Engineer: The target is the mRNA interferase RelE/StbE from Burkholderiaceae.

Target sequence: MYQIEFTRQAAQALRTMPRNIAATLRTKIDALSVDPYAPNANAKKLQGREGYRLRVGDWRVLYQLEDDRLIVLVLAIKPRGSAYQ

Starting minibinder: PMSKEEREAYIAELKKYIVDQFFFKIYLFRQYLKYKAKVLASAALYKRKGKLSKKELKAYKDNVKYMKQYFKRYIKNYKMRLKYIRELKALQ

The two are predicted to dock like this:
């Protein structure tokens, strides 16, 4: 399994959002731990930059993969329309 | 050169990576077998029917892709774990 790690920014975003939304996001993020490369219509590699985005409702989760260490690094959690700036 | 404390911490990390990569290697090989079974099922279906529908052909192409990807990842993971084992032995 991959381990899920959060940057300070991503962790803070989860703490400041409503609990039900944060719980839903955390569940979808945790599902990446089994295999972040598994077929997933909501996960895509970013164009023009390093990393991936996971779509969860009106939210986008930006993450990177450290395959040598089996780590999913969650960089940011942003609302739709702002995730790619 | 590393301090004693740095060396001991790195040894502990290598041991963790070796264990984690072992279990992930097993997962990757199981995924390869899963998709290989689906590819073989499509081949058997083609032999019975003489052709595949558009949906069946897409599933076949996707499963061949996943089968190949999981096998490549399995080999890479296997080689990475051996690298960690060799590095650990060199430090002990």
């Amino acid at each position: 399994m991959y381990q899920i790690e959060f940057t300070r920014q991503a962790a803070q975003a989860l703490r400041t959002m409503p609990r039900n939304i944060a719980a839903t996001l955390r569940t979808k993020i945790d599902a990446l731990s089994v295999d972040p490369y598994a077929p997933n219509a909501n996960a895509k590699k970013l164009q023009g930059r390093e990393g991936y985005r996971l779509r969860v409702g009106d939210w986008r989760v930006l993450y990177q993969l450290e395959d040598d260490r089996l780590i999913v690094l969650v960089l940011a959690i942003k609302p739709r329309g702002s995730a790619y700036q | 050169p590393m301090s004693k404390e740095e060396r001991e911490a790195y040894i502990a990390e290598l041991k963790k990576y070796i264990v984690d990569q072992f279990f992930f290697k097993i997962y990757l090989f199981r995924q390869y077998l899963k998709y290989k079974a689906k590819v073989l099922a499509s081949a058997a279906l083609y032999k019975r029917k003489g052709k595949l529908s558009k949906k069946e052909l897409k599933a076949y192409k996707d499963n061949v892709k996943y089968m190949k990807q999981y096998f490549k990842r399995y080999i890479k993971n296997y080689k990475m774990r051996l690298k960690y084992i060799r590095e650990l032995k060199a430090l002990q």

Analyst: All structures and binding outcomes here are computer predictions, not measurements.

Engineer: The first round changes the binder's arginine 73 to isoleucine. Arg73, in helix 2, forms a salt bridge with the target's Asp35 and rests against its Tyr37. Could this cost the binder some grip?

Analyst: Yes, the predicted grip loosens sharply, and the variant has no reliable placement on the target. Isoleucine has no charge to pair with Asp35, which probably explains the loss.

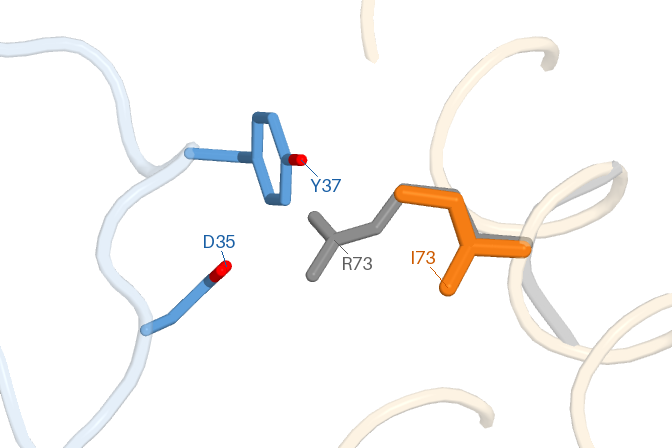
Arginine 73 to isoleucine, overlaid on the earlier pose, with the old side chain gray, the new one orange and the target's Asp35 and Tyr37 blue. Each close-up shows one of several predicted models, with close polar atoms joined by dashes; only those that persist from model to model count as bonds in the text.

Engineer: Would changing that same arginine 73 to valine make predicted binding weaker or stronger?

Analyst: Much weaker, most likely. Again no dependable complex emerges. Valine is short and neutral, so it presumably cannot replace either the arginine's reach or its charge. The starting design remains the current lead.

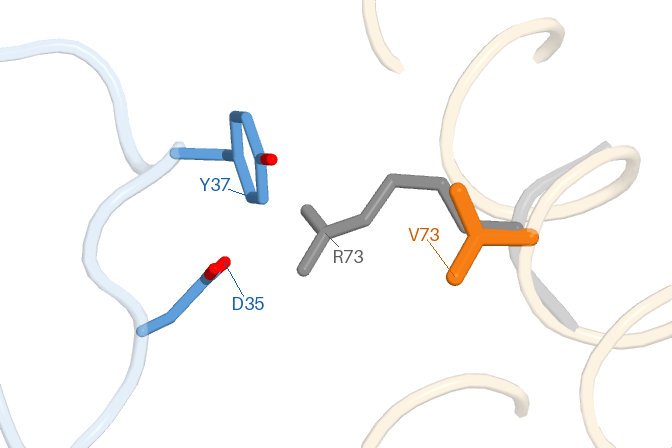
Arginine 73 to valine, overlaid on the earlier pose beside the target's Asp35 and Tyr37.

Engineer: In binder helix 1, Asp20 only grazes the target's Leu70. Is aspartate 20 to methionine an improvement or a regression?

Analyst: Neither; predicted binding is on par, and the edit is not kept. Met20 lies against the target's Gln3 and Leu70, and the binder's Tyr84 gains packing against target Asp68. The added contact brings no evident benefit.

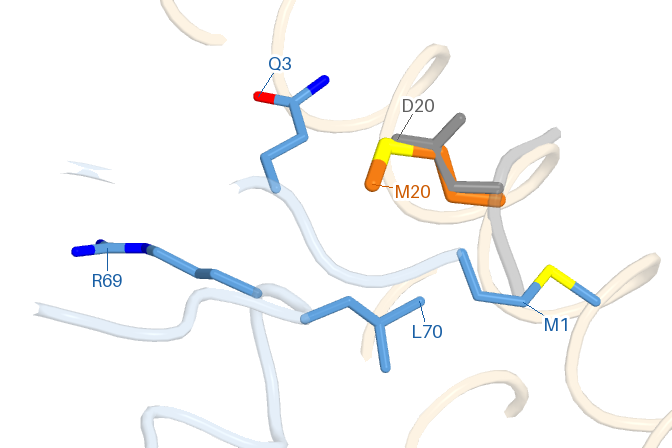
Aspartate 20 to methionine, with the target's Met1, Gln3, Arg69 and Leu70.

Engineer: If we built aspartate 20 to leucine instead, would it beat the current lead?

Analyst: Probably not; they are predicted to be about even. Leu20 brushes the target's Leu70 as lightly as aspartate does, which suggests that this position is too peripheral for a hydrophobic side chain to matter.

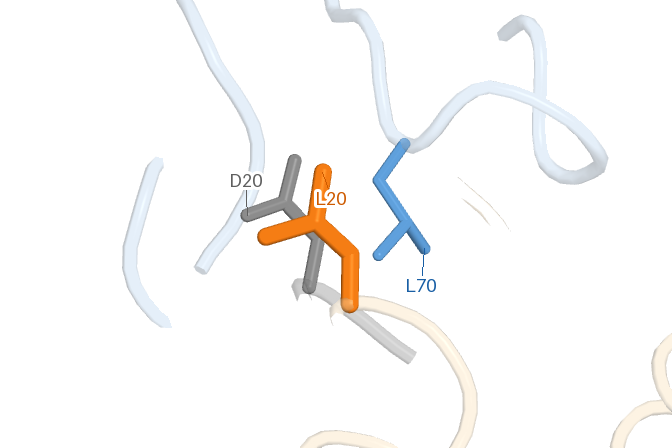
Aspartate 20 to leucine, beside the target's Leu70.

Engineer: Tyr84, in binder helix 2, hydrogen bonds to the backbone of target Asp68. Would ordering tyrosine 84 to glutamate give me a better binder?

Analyst: No, it is predicted to be a worse one. Glu84 makes no lasting contact, perhaps because it is shorter and brings negative charge near Asp68. Elsewhere, the binder's Tyr17 trades its hydrogen bond to target Arg69 for one to the Asp68 backbone. Binder Gln21 loses its own bond to that backbone, and binder Tyr27 comes away from target Val34.

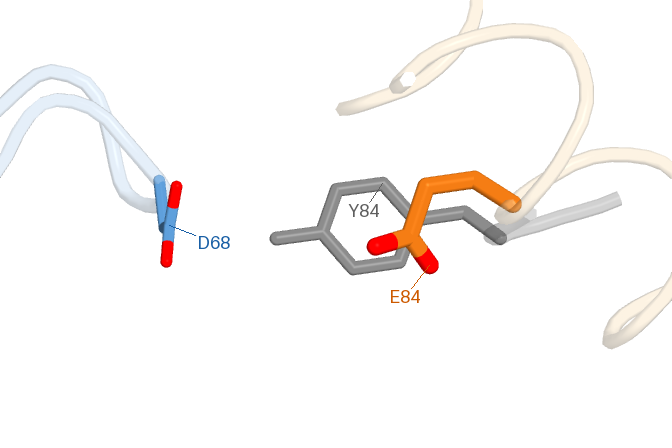
Tyrosine 84 to glutamate, beside the target's Asp68.

Engineer: In the current lead, Gln21 of helix 1 bonds to the target's Asp68 backbone and leans on its Leu70. Could glutamine 21 to tyrosine cost some grip?

Analyst: No, the modelled grip stays about as before, so Gln21 remains. Tyr21 hydrogen bonds to the backbones of both Asp67 and Asp68 in the target and still meets Leu70. An extra hydrogen bond may gain little because its partners must first give up bonds to water.

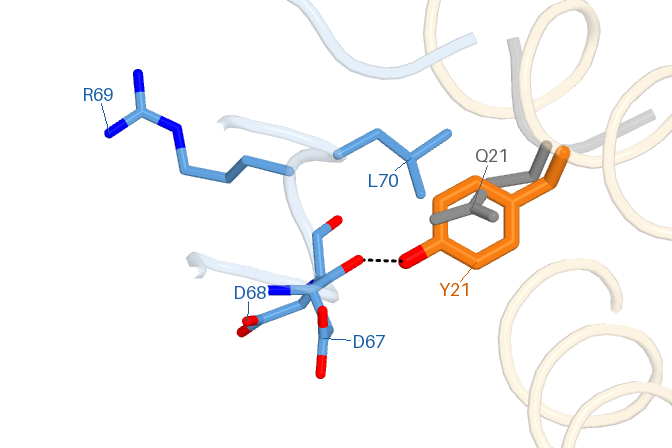
Glutamine 21 to tyrosine, with the target's Asp67, Asp68, Arg69 and Leu70.

Engineer: Phe24, in binder helix 1, nestles against the target's Tyr2 and Leu70. Would phenylalanine 24 to tyrosine make predicted binding weaker or stronger?

Analyst: Far weaker, by the prediction. Tyr24 touches the same two residues, so the contacts do not explain it. One possibility is that the added hydroxyl sits in a snug, nonpolar spot without a hydrogen bond partner.

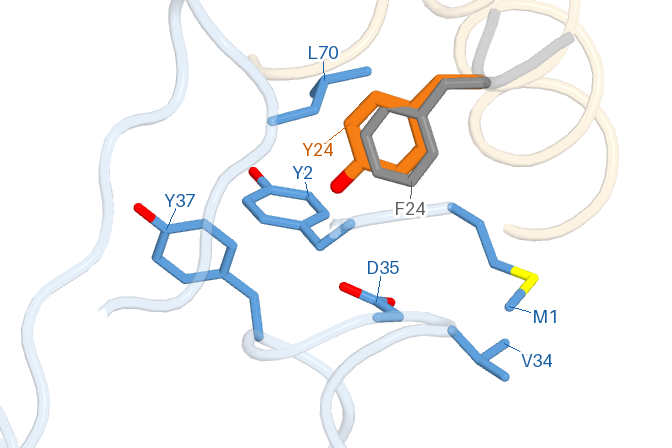
Phenylalanine 24 to tyrosine, among target residues including Tyr2, Val34 and Leu70.

Engineer: Tyr70, in binder helix 2, hydrogen bonds to target Asp35. Is tyrosine 70 to phenylalanine an improvement or a regression?

Analyst: A large predicted regression, with no trustworthy bound arrangement. The edit removes only the hydroxyl, so its bond to the Asp35 carboxylate looks important, and the ring alone seems insufficient.

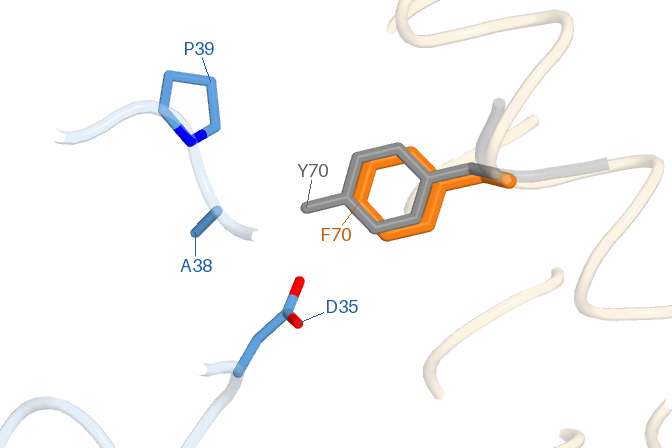
Tyrosine 70 to phenylalanine, overlaid on the earlier pose near the target's Asp35, Ala38 and Pro39.

Engineer: Tyr27, in binder helix 1, lies against the target's Val34 and Asp35 and hydrogen bonds to the latter. If built, would tyrosine 27 to serine beat the current lead?

Analyst: Probably not; it is expected to fall far short, and its position on the target becomes uncertain. Serine also has a hydroxyl, but is likely too short to deliver it to Asp35 or fill the space the ring leaves.

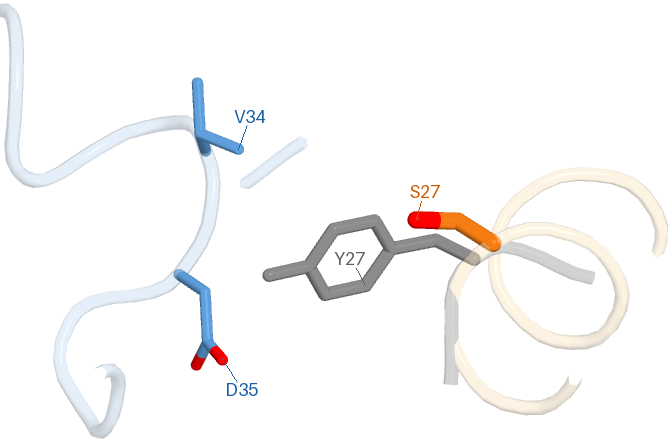
Tyrosine 27 to serine, overlaid on the earlier pose beside the target's Val34 and Asp35.

Engineer: Met80, in binder helix 2, only skims target Asp68. Would ordering methionine 80 to glutamine give me a better binder?

Analyst: Yes, a better one by the prediction, and it becomes the current lead. Gln80 settles against Asp68, and the binder's Tyr84 now packs there too. A polar amide plausibly suits this acidic loop better than methionine does, although no hydrogen bond from Gln80 appears.

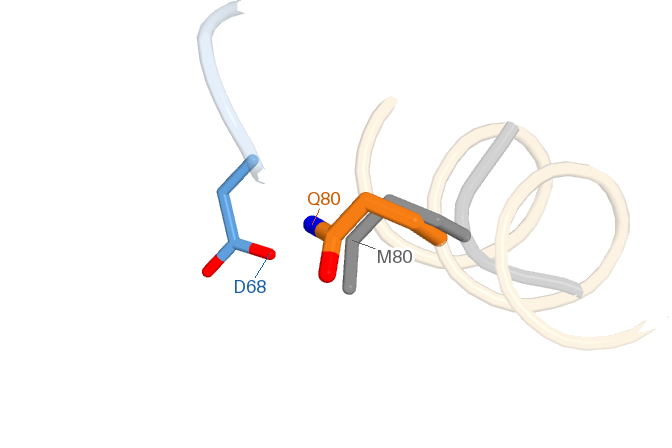
Methionine 80 to glutamine, beside the target's Asp68.

Engineer: With Gln80 carried forward, this round changes tyrosine 78 to isoleucine. Tyr78 is in binder helix 2 and has no consistent contact with the target. Could that cost some grip?

Analyst: No, the computed grip is much the same, and the edit is not kept. Ile78 does not engage the target either, which probably explains the indifference.

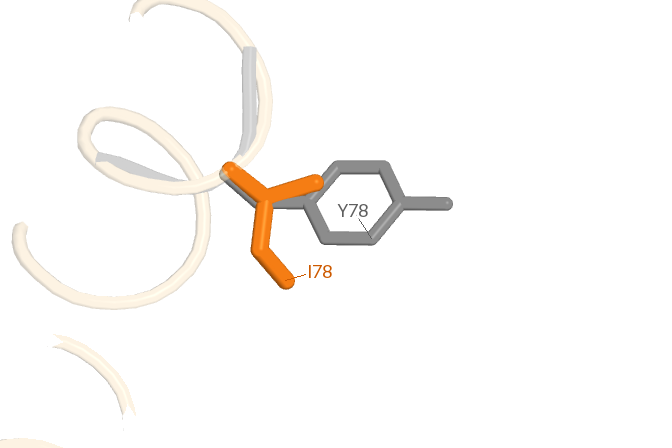
Tyrosine 78 to isoleucine, with no target residue close enough to draw.

Engineer: The binder's Gln80 now rests on target Asp68. With glutamine 80 to histidine, would computed binding be weaker than the current lead's, or stronger?

Analyst: It is predicted to be weaker, so Gln80 stays. His80 touches both Asp67 and Asp68 of the target, so lost contact is not the explanation. Its rigid ring may fit the loop less comfortably than a flexible amide does.

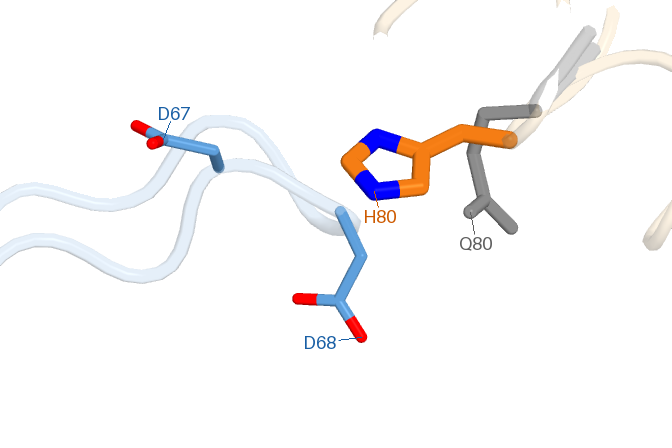
Glutamine 80 to histidine, with the target's Asp67 and Asp68.

Engineer: Back to the binder's Arg73, which pairs with target Asp35 and lies along Tyr37. Is arginine 73 to asparagine an improvement or a regression?

Analyst: A severe regression in predicted binding, leaving no convincing complex. Asparagine is polar but short and uncharged, so polarity alone apparently cannot stand in for arginine.

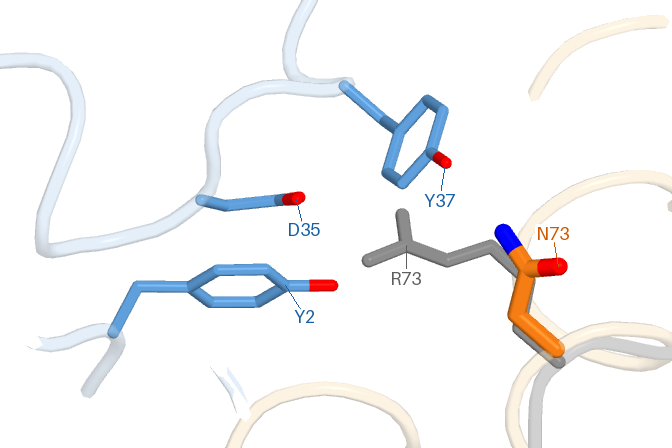
Arginine 73 to asparagine, overlaid on the earlier pose near the target's Tyr2, Asp35 and Tyr37.

Engineer: The binder's Asp20 still just brushes target Leu70. Assuming aspartate 20 to glutamine were built, would it beat the current lead?

Analyst: Probably not; they come out about even in the prediction, and Asp20 stays. Gln20 makes glancing contact with the target's Gln3, Arg69 and Leu70, while binder Tyr84 loses its packing against Asp68. Acidic, hydrophobic and neutral polar side chains all seem tolerated here.

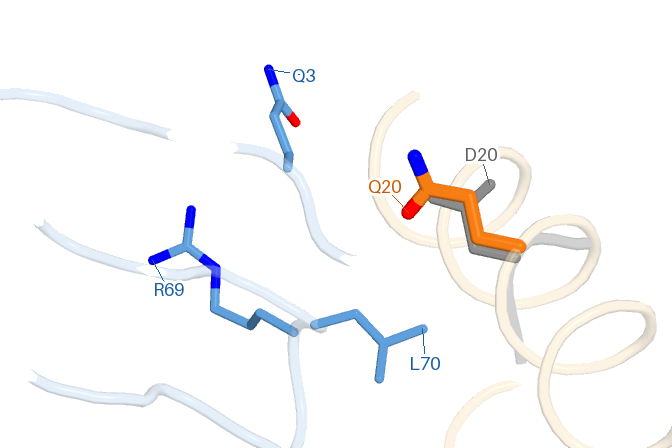
Aspartate 20 to glutamine, with the target's Gln3, Arg69 and Leu70.

Engineer: Would ordering arginine 73 to lysine, at the binder's salt bridge to target Asp35, give me a better binder?

Analyst: No, a far worse one is predicted, with no reliable docking. Lysine keeps the positive charge, so charge alone is not enough. Arginine's longer reach and flat guanidinium group probably let it bond to Asp35 while lying against the target's Tyr37, which none of these replacements can copy.

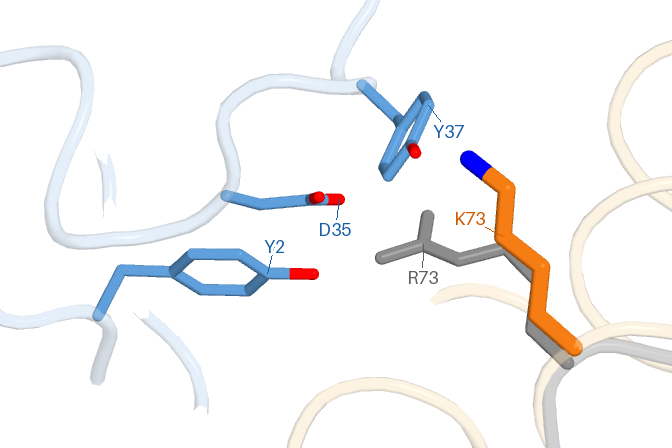
Arginine 73 to lysine, overlaid on the earlier pose near the target's Tyr2, Asp35 and Tyr37.

Engineer: The binder's Phe24 sits against the target's Tyr2 and Leu70. Could phenylalanine 24 to alanine cost some grip?

Analyst: Yes, the modelled grip loosens greatly, and the binder has no clear seat on the target. Removing the ring probably leaves a hydrophobic gap. Together with the tyrosine result, this suggests a site that needs bulk without a polar tip.

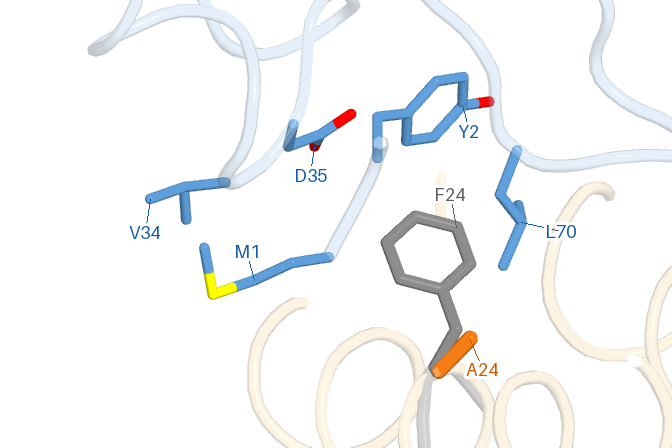
Phenylalanine 24 to alanine, overlaid on the earlier pose among target residues including Tyr2, Val34 and Leu70.

Engineer: The binder's Gln21 bonds to the target's Asp68 backbone and touches its Leu70. Would glutamine 21 to phenylalanine leave modelled binding weaker or stronger?

Analyst: Stronger, the prediction says, and this becomes the current lead. Phe21 gives up the hydrogen bond and packs against Asp68 and Leu70. Nonpolar packing may be worth more here than polar bonds, with tyrosine's hydroxyl offsetting the benefit of its ring. That comparison is tentative, since the tyrosine variant has Met80 and this one has Gln80.

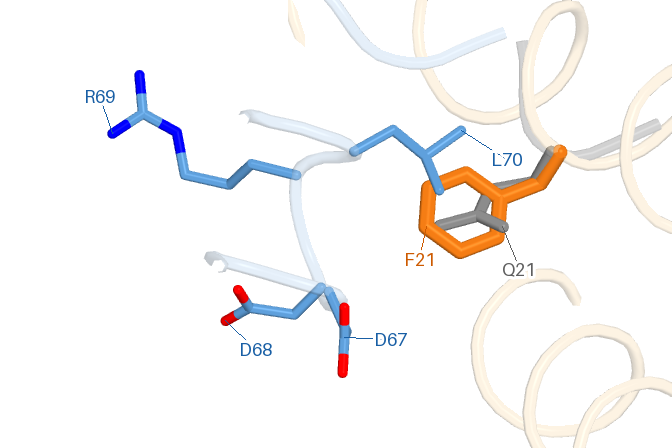
Glutamine 21 to phenylalanine, with the target's Asp67, Asp68, Arg69 and Leu70.

Engineer: Lys72, in binder helix 2, has no sustained contact with the target. With Phe21 and Gln80 in place, is lysine 72 to aspartate an improvement or a regression?

Analyst: Neither; computed binding is on par, and Lys72 stays. Asp72 makes no stable contact either. Even next door to Arg73, a charge reversal seems harmless when the side chain is out of the interface.

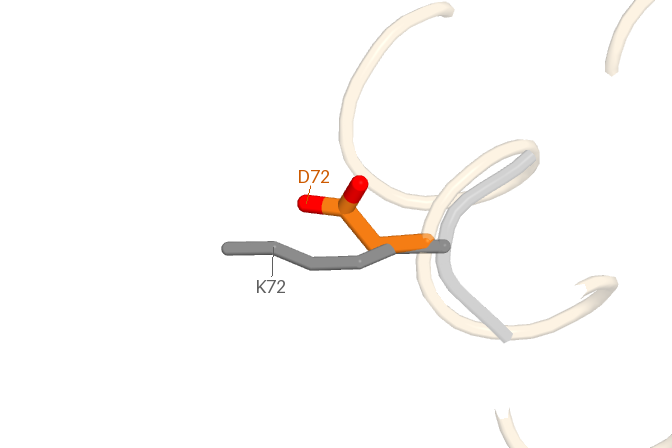
Lysine 72 to aspartate, with no target residue near enough to show.

Engineer: Which design comes out best overall?

Analyst: The one carrying methionine 80 to glutamine and glutamine 21 to phenylalanine. It is predicted to bind far better than the start, and its interface is modelled with confidence.

Final sequence: PMSKEEREAYIAELKKYIVDFFFFKIYLFRQYLKYKAKVLASAALYKRKGKLSKKELKAYKDNVKYMKQYFKRYIKNYKQRLKYIRELKALQ

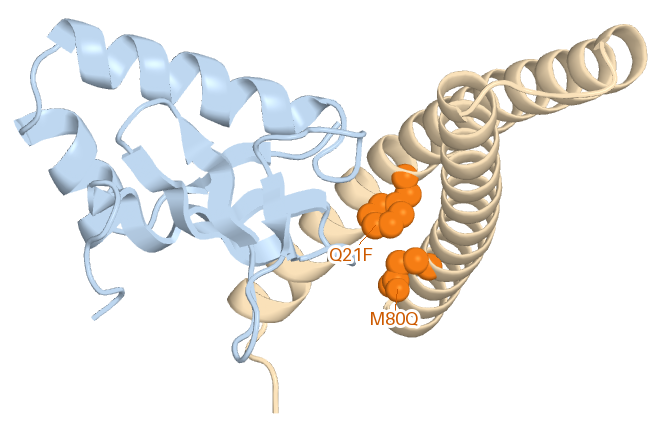
The whole final complex, with the target pale blue, the binder pale orange and the changed side chains, Phe21 and Gln80, as orange spheres.

Engineer: What does this target want from a binder?

Analyst: The predictions favor surrounding the target's Asp35 with a salt bridge from Arg73 and hydrogen bonds from Tyr27 and Tyr70. They also favor plain aromatic rings near the target's Leu70: Phe24, which reaches its Tyr2 as well, and Phe21. At target Asp68, they prefer glutamine at binder position 80 and a tyrosine at 84 bonding to the backbone. In the final model, the binder's Glu13 forms a salt bridge and its Tyr17 a hydrogen bond with target Arg69, while its Tyr66 rests on target Pro39, though no edit tests those positions.

The predictions argue against replacing Arg73, even with lysine, removing the hydroxyl at 70, adding one at 24, or shrinking the side chains at 24 and 27. Glutamate at 84 and histidine at 80 are smaller setbacks, and the edits at 20, 72 and 78 make little difference. Overall, they favor a close chemical match around the target's Asp35, Asp68 and Leu70 over simply touching more of its surface.